Reading a minibinder's interface with aldose epimerase

The starting design is a 65-residue helical minibinder set against strands and neighboring loops of a Lactobacillus aldose epimerase. Structures and outcomes here are computed rather than measured, so experiments could tell a different story.

Target sequence: MQTIESSVLRVAVSEKGAKVVNFVAQNSQIDYFKDVATQKALEVIFRGAEQKENLADILPWTVVDKGDSRVSLALIDDNSSYKKFPFHFEAILTYALEGSGIDIKFYLKNNSHKDMPFSLKFVIPVFSGWKVNTNANEIVLNKDKTNLTIASPNFTLTAENNQISVAYDAATLASDSDEDLRLSLALS

Starting binder: SRRRRRRIRKIMKEAMEEFIEEYGEEALAEVLRENGDRLIRIAAILAGRENARERFREALDELFS

Here is the predicted structure of the unmutated complex.
């Protein structure tokens, strides 16, 4: 468990799945990923084209950078994942607190000599009572006087039952190439 | 590059020497036997980052049961 803080937020990240398990406003101590006794998390889903298993859940994440308001975790292939997904890859997921929110950056390098098919999705929990407003490049969740804004230049944002899907599907990363994908979640 | 490989080796060597002082050479040998390729790749990711030796030492400690 890795805790990062700013003057606005306290965020906890579990190395198991690189999940954001707490998203706490400092001024109110409200955890926006908790409702009553139910705790949810922002989850990461990383799959190959024909691979059904979530590589983010079955491979270990290693902390490779940690500051007061930032943490980076690395995910790499191993012999087990290579049997089902025959690619060598390096992923670095960074959670960084900026302003009133969190910036999420996913760096992916294909270390293989062939093009790597993949999909990447972030799932953000939404509890009952939040109104959902969808715009071109963002989704705004509203409850009372609080807004939670999800935005990304790279991902397709979809409002679903009890969650927001932030998806980059049916992608291919060329041999020996890398890619940076990002999204943000901010309070207002 | 040769410069990058030298930095990787330095990070690993310094952290491994600290690990040996605390847990002994046999403990390190066990961790490397099971995790050698993974640790080399982690060190390569850490090369050029702040606190690389400290992060690599933490990786060794986590892999040692």
């Amino acid at each position: 468990m890795q805790t990062i803080e700013s003057s606005v937020l306290r965020v906890a990240v579990s190395e198991k799945g690189a999940k954001v398990v707490n998203f706490v406003a400092q001024n109110s101590q409200i955890d926006y990923f908790k409702d009553v006794a139910t705790q949810k998390a922002l989850e990461v889903i990383f799959r190959g084209a024909e691979q059904k298993e979530n590589l983010a859940d079955i491979l270990p994440w290693t902390v490779v950078d940690k500051g007061d308001s930032r943490v980076s975790l690395a995910l790499i292939d191993d012999n087990s994942s290579y049997k089902k997904f025959p690619f060598h890859f390096e992923a670095i997921l960074t959670y960084a607190l900026e302003g009133s929110g969190i910036d999420i950056k996913f760096y992916l390098k294909n270390n293989s000599h062939k093009d790597m098919p993949f999909s990447l999705k972030f799932v953000i929990p939404v509890f009952s009572g939040w109104k959902v407003n969808t715009n071109a490049n963002e989704i705004v969740l509203n409850k009372d006087k609080t807004n939670l804004t999800i935005a990304s230049p790279n991902f397709t944002l979809t409002a679903e039952n009890n969650q927001i899907s932030v998806a980059y599907d049916a992608a291919t990363l060329a041999s020996d190439s890398d890619e940076d994908l990002r999204l943000s979640l901010a309070l207002s | 590059s040769r410069r990058r490989r030298r930095r990787i080796r330095k990070i690993m060597k310094e952290a491994m020497e600290e690990f040996i002082e605390e847990y002994g050479e046999e403990a390190l040998a066990e961790v490397l036997r099971e995790n050698g390729d993974r640790l080399i790749r982690i060190a390569a990711i850490l090369a050029g980052r702040e606190n690389a030796r400290e992060r690599f030492r933490e990786a060794l400690d986590e892999l040692f049961s």

The binder's second helix makes most of the contact. Its Arg38 lies against target Pro60, Ile42 against Thr62, Ile45 against Val64 and Glu90, and Leu46 against Val64. Binder Arg41 rests on target Ile76, hydrogen-bonds to the backbones of Asp77 and Phe89, and forms a salt bridge with Asp77. From the third helix, Arg55 reaches target Val64. Every mutation below is in the binder, and each design is compared with the baseline, the best design so far.

Loop residue Arg49 only grazes target Val64, Asp65 and Ile92. Is Arg49Phe something I'd regret ordering?

Prediction: No, modelled binding improves greatly, and this becomes the baseline. Phe49 settles against those same residues. Its ring probably covers the nonpolar valine and isoleucine better than a flexible, charged side chain can.

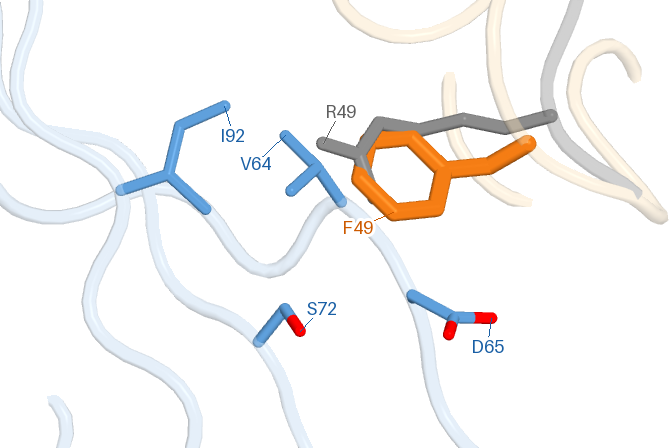
Arg49Phe beside target Val64, Asp65 and Ile92, with the old side chain gray, the new one orange and target residues blue. Here and below, any dashes link polar atoms that lie close in one sampled model; the description keeps to bonds found in a majority of the models.

Leu46 rests on target Val64. In the third helix, Ala52 has no steady target contact, and Arg55 now just brushes Val63, Val64 and Lys66. Do Leu46Ala, Ala52Gly and Arg55Gln together tighten or loosen the complex?

Prediction: They tighten the modelled complex, and all three are kept. Gln55 lies along target Val63 through Lys66, while Ala46 and Gly52 touch lightly. Binder Ile45 gains target Ile92, Phe49 gains Ser72, and Glu50 forms a salt bridge with Arg70. Smaller side chains may let the binder sit closer, though no single mutation can take the credit.

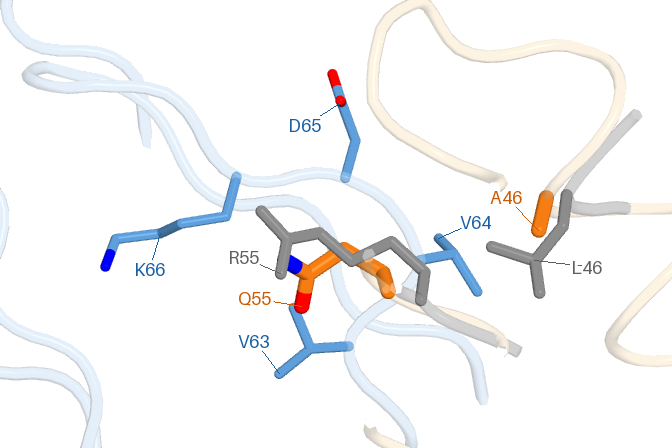
Arg55Gln and Leu46Ala beside target Val63, Val64, Asp65 and Lys66.

Arg38 touches target Pro60, Thr62 and Ile76, Ile45 and Phe49 share Val64 and Ile92, and Gln55 follows Val63 through Lys66. Do Arg38Pro, Ile45Gly, Phe49Val and Gln55Leu make the association less stable?

Prediction: Yes, the computed association is far less stable, with no reliable placement of the binder. The baseline stands. Lost nonpolar bulk is a plausible cause, as is putting proline and glycine into the contact helix.

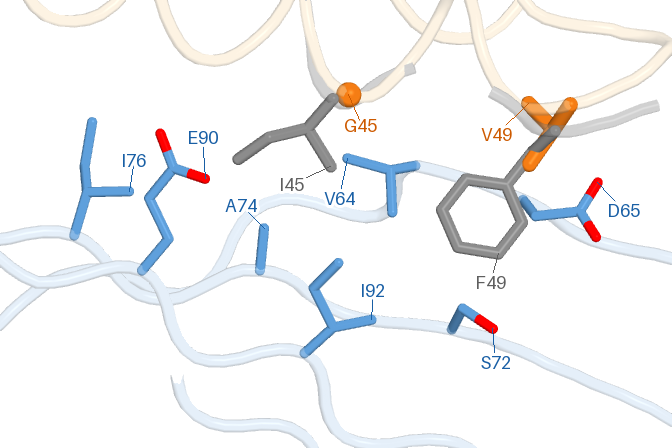
Ile45Gly and Phe49Val, overlaid on the earlier design's pose, near target Val64, Ala74 and Ile92.

Ile11, Ala44, Glu58 and Glu62, spread over the three helices, have no steady target contact. Would I regret ordering Ile11Leu, Ala44Gly, Glu58Ala and Glu62Lys together?

Prediction: No, expected binding improves, and all four join the baseline. Only Lys62 gains a contact, a salt bridge with target Glu15. Shedding negative charge might suit this area, but the bridge alone need not explain the gain.

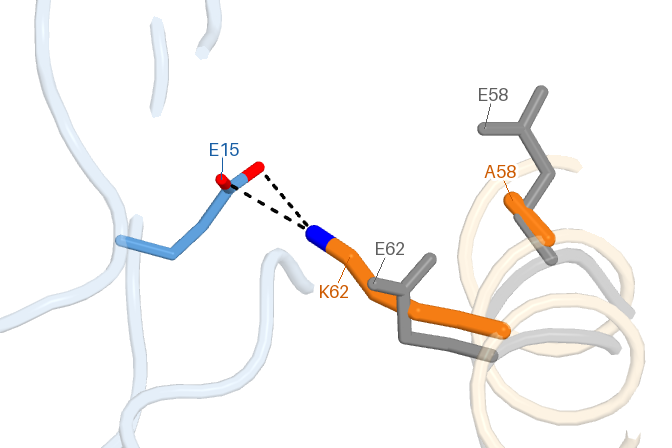
Glu62Lys and Glu58Ala with target Glu15.

Phe49 covers target Val64, Asp65, Ser72 and Ile92, Gly52 skims Val64 and Asp65, and Gln55 lines Val63 through Lys66. Do Phe49Arg, Gly52Pro and Gln55Arg tighten or loosen the complex?

Prediction: They loosen the modelled complex greatly and are dropped. Arg49 keeps only target Asp65 and Ile92, Pro52 makes no steady contact, and Arg55 loses Val63 while hydrogen-bonding to the Lys66 backbone. Binder Arg38 and Ile42 also leave target Ile76. Losing the ring probably contributes, given its earlier benefit alone.

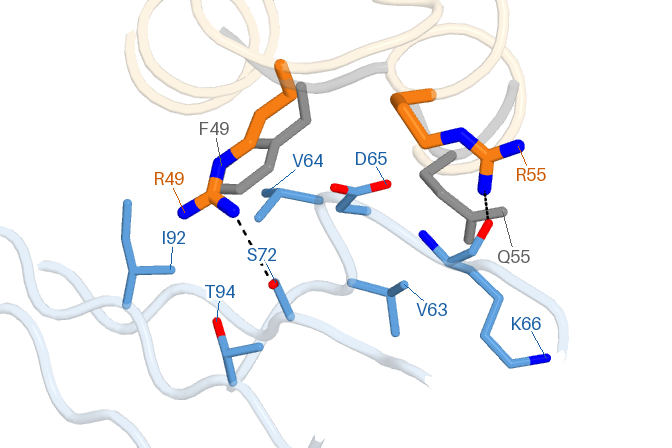
Phe49Arg and Gln55Arg near target Val63 through Lys66, Ser72 and Ile92.

Arg38 and Arg41 hydrogen-bond to target Thr62 and Asp77, respectively, while Phe49 and Gln55 flank Val64. Do Arg38Val, Arg41Asp, Phe49Leu and Gln55Lys destabilize the association?

Prediction: Yes, severely in the model, which finds no convincing arrangement. None is kept. An aspartate at position 41 would likely repel target Asp77, although the other mutations may share the blame.

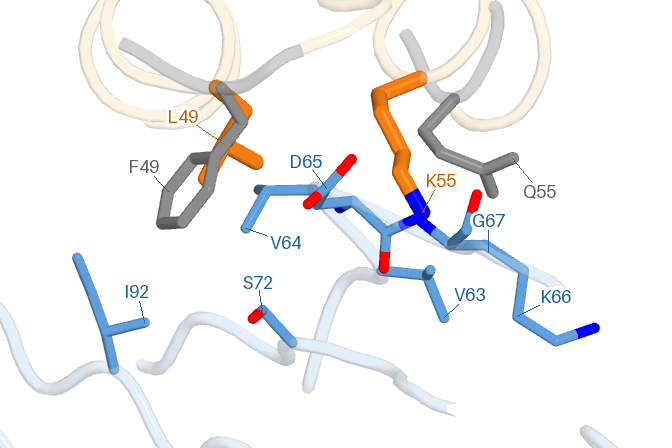
Gln55Lys and Phe49Leu, overlaid on the earlier design's pose, near target Val64, Lys66 and Ile92.

Lys13 and Tyr23, in the first helix, have no steady target contact, while loop residue Glu50 pairs with target Arg70. Are Lys13Arg, Tyr23His and Glu50Pro an order I'd regret?

Prediction: Not really, as computed binding is about the same, and the baseline stays. Arg13 and His23 remain off the interface, and Pro50 only brushes target Asp65 and Arg70. The salt bridge seems dispensable, perhaps because water competes for those charges.

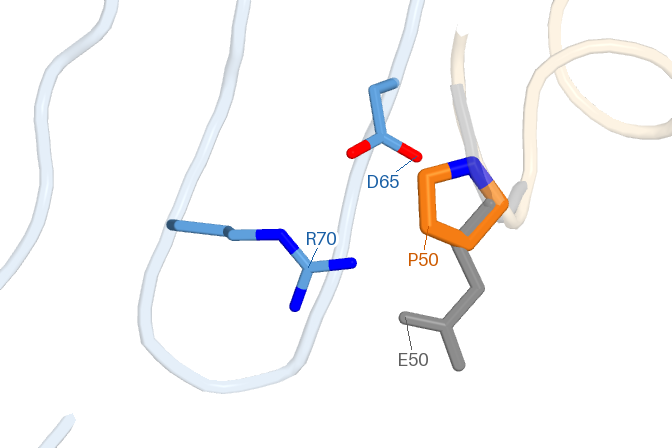
Glu50Pro beside target Asp65 and Arg70.

Ala46, Phe49 and Gln55 all meet target Val64, and Glu50 pairs with Arg70. Do Ala46Phe, Phe49Thr, Glu50Tyr and Gln55Phe tighten or loosen the complex?

Prediction: They loosen it greatly in the model, leaving the binder's position uncertain, and are discarded. New rings at 46 and 55 may crowd the target strand, while threonine offers little of Phe49's nonpolar surface.

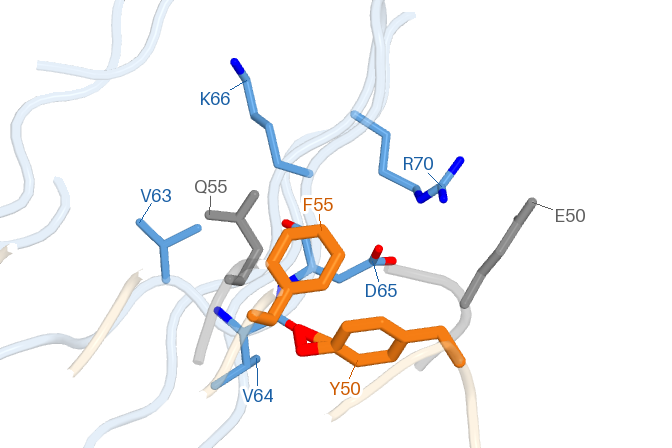
Gln55Phe and Glu50Tyr near target Val63 through Lys66 and Arg70.

Lys62 forms a salt bridge with target Glu15. Does Lys62Ile make the association less stable?

Prediction: No, modelled stability is about the same, and lysine is retained. Ile62 has no steady target contact, so the bridge appears to add little. The earlier four-mutation gain may instead reflect removing glutamates or changes within the binder, which the contacts cannot settle.

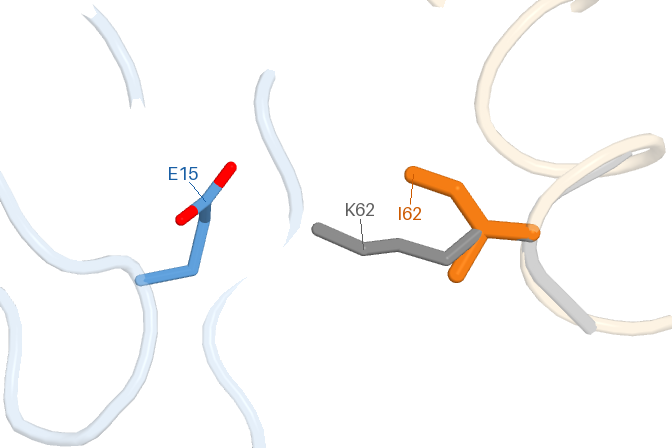
Lys62Ile with target Glu15.

Arg41 holds target Ile76, Asp77 and Phe89. In the loop, Phe49 covers target Val64 and Ile92, Glu50 pairs with Arg70, and Asn51 hydrogen-bonds with Asp65 and Lys66. Would I regret ordering Arg41Trp, Phe49Ile, Glu50Tyr and Asn51Asp?

Prediction: Probably, since expected binding is far worse and no dependable pose emerges. The baseline holds. Tryptophan cannot supply arginine's salt bridge, and Asp51 would bring negative charge near target Asp65, but these possible causes cannot be separated from the others.

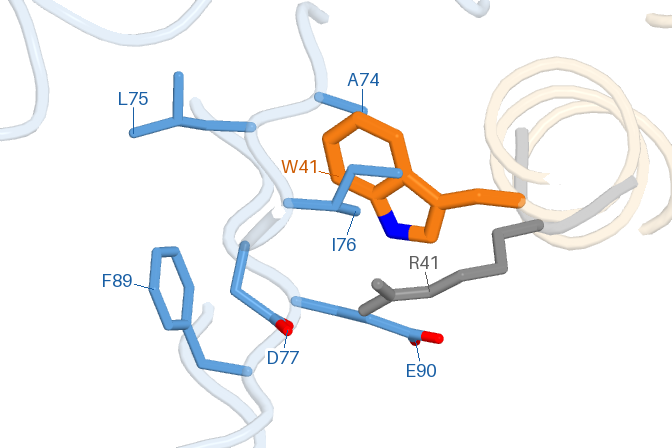
Arg41Trp, overlaid on the earlier design's pose, near target Ile76, Asp77 and Phe89.

Tyr23 is off the interface, Ala46 touches target Val64, and Gln55 runs along Val63 through Lys66. Do Tyr23His, Ala46Leu and Gln55Trp tighten or loosen the complex?

Prediction: They loosen the modelled complex and are not kept. Leu46 and Trp55 touch the same residues as before, but binder Phe49 loses target Ser72, Glu50 loses Arg70, and Asn51 loses its backbone hydrogen bond to Asp65. The added bulk may prop the loop away.

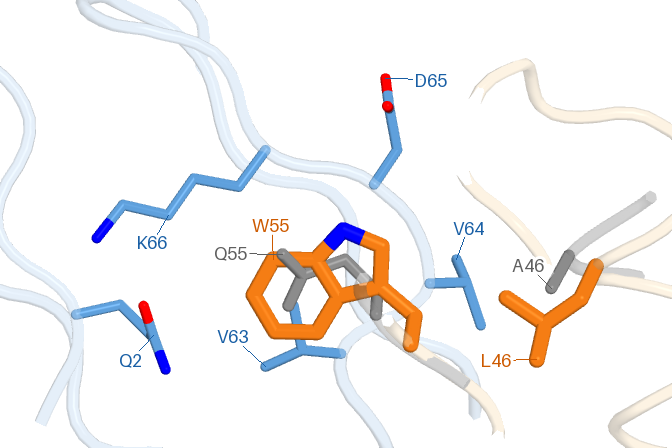
Gln55Trp and Ala46Leu near target Val63, Val64, Asp65 and Lys66.

Leu28, Asn35 and Ala47, in the second helix, make no steady target contact, while Glu50 pairs with target Arg70. Do Leu28Ala, Asn35His, Ala47Val and Glu50Pro destabilize the association?

Prediction: No, computed stability hardly changes, and the baseline remains. The helix positions stay clear of the target, and Pro50 grazes Asp65 and Arg70. Again, the salt bridge looks optional.

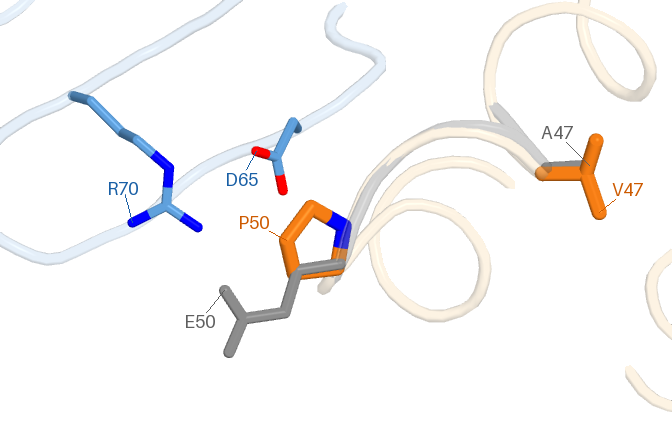
Glu50Pro and Ala47Val with target Asp65 and Arg70.

Arg41 lies on target Ile76, pairs with Asp77, and hydrogen-bonds to the Asp77 and Phe89 backbones. Is Arg41Ala an order I'd regret?

Prediction: Probably, because modelled binding gets worse, so arginine stays. Ala41 scarcely reaches target Ile76, the polar contacts vanish, and binder Ile42 loses Ile76 too. Arginine likely helps through both its long stem and its charged, hydrogen-bonding tip.

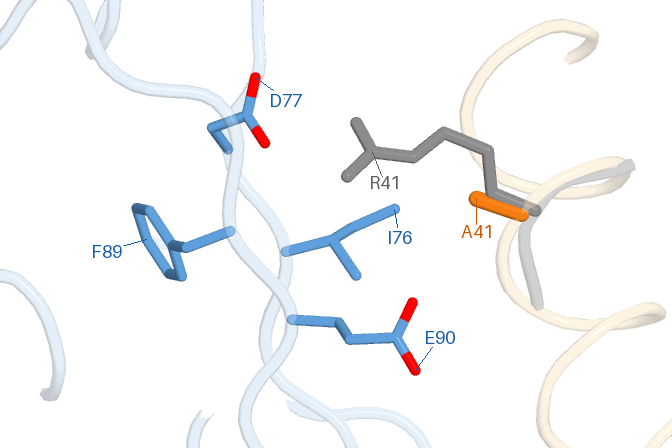
Arg41Ala beside target Ile76, Asp77 and Phe89.

Ala46 sits against target Val64. Does Ala46Gln tighten or loosen the complex?

Prediction: It loosens the computed complex, so alanine stays. Gln46 keeps target Val64 and adds a hydrogen bond to the Val63 backbone, but binder Gln55 loses Lys66 and Glu50 loses Arg70. The space seems too tight for a longer side chain, even one that gains a bond.

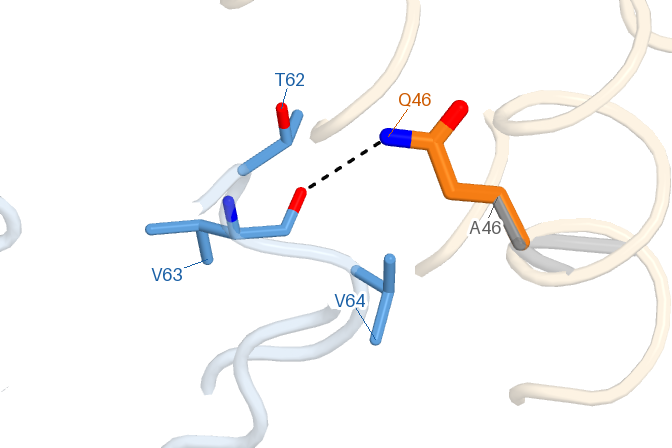
Ala46Gln beside target Thr62, Val63 and Val64.

Phe49 covers target Val64, Asp65, Ser72 and Ile92. Does Phe49Tyr make the association less stable?

Prediction: No, modelled stability is about the same, and phenylalanine is retained. Tyr49 keeps all but target Ser72. The shared aromatic ring appears to be what counts, with no evident benefit from the hydroxyl.

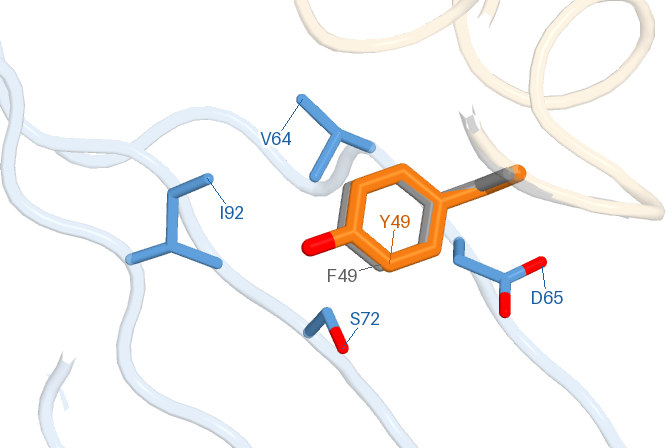
Phe49Tyr near target Val64, Asp65, Ser72 and Ile92.

Ile45 contacts target Val64, Ala74, Glu90 and Ile92, Ala46 meets Val64, Gln55 lines Val63 through Lys66, and Ala59 grazes Thr62. Would I regret ordering Ile45Met, Ala46Gly, Gln55Leu and Ala59Leu?

Prediction: Probably, as expected binding is far worse, and the baseline stands. Met45 trades target Val64 for Ile76, Gly46 hardly touches Val64, and Leu55 loses Lys66. Leu59 now rests on target Thr62 and Arg41 gains a salt bridge with Glu90, but other contacts slip. Thinner coverage of Val64 may outweigh the gains.

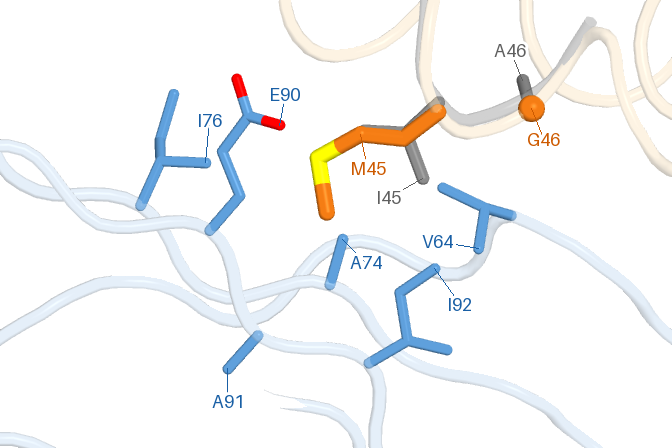
Ile45Met and Ala46Gly near target Val64, Ile76, Glu90 and Ile92.

Arg38 meets target Pro60, Thr62 and Ile76, Ile45 spans Val64, Ala74, Glu90 and Ile92, and Ala46 touches Val64. Do Arg38Tyr, Ile45Val and Ala46Leu tighten or loosen the complex?

Prediction: They loosen the modelled complex greatly and are dropped. Tyr38 keeps target Thr62 and Ile76 but loses Pro60, Val45 reaches only Glu90, and Leu46 stays on Val64. Binder Arg41 also loses its hydrogen bond to target Phe89. A shorter residue at 45 beside a bulkier one at 46 may leave the nonpolar patch poorly covered.

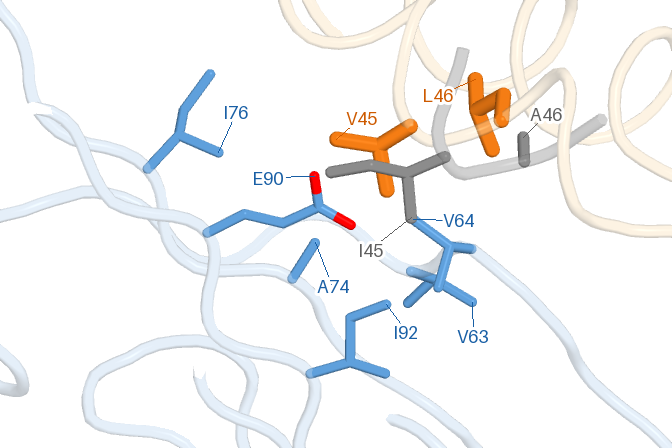
Ile45Val and Ala46Leu near target Val64, Ala74, Glu90 and Ile92.

The best design overall carries Ile11Leu, Ala44Gly, Leu46Ala, Arg49Phe, Ala52Gly, Arg55Gln, Glu58Ala and Glu62Lys. It is predicted to bind far better than the start, with a confidently modelled interface.

Final binder: SRRRRRRIRKLMKEAMEEFIEEYGEEALAEVLRENGDRLIRIAGIAAGFENGREQFRAALDKLFS

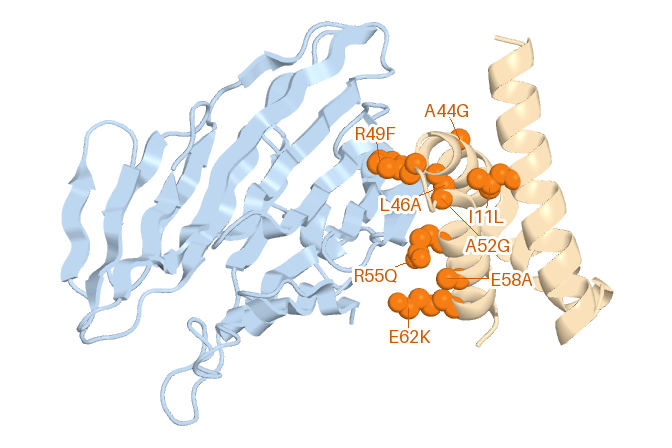
The whole final complex, with the target pale blue, the binder pale orange and side chains that differ from the start as orange spheres.

The predictions favor a binder that covers target Val64 and Ile92 with an aromatic ring at position 49, either phenylalanine or tyrosine, and anchors to target Ile76, Asp77 and Phe89 with arginine at 41. They also favor a small alanine at 46, against target Val64. These three preferences rest on single mutations. Isoleucine at 45 on the nonpolar patch, arginine at 38 near target Thr62, and glutamine at 55 along Val63 through Lys66 also look preferable, though they change only in combinations.

The binder's salt bridges from positions 50 and 62 appear optional. What the predictions discourage is losing the ring at 49, replacing Arg41, thinning the cover over target Val64, or adding bulk at 46 and possibly 55, where a larger side chain can cost its neighbors their contacts.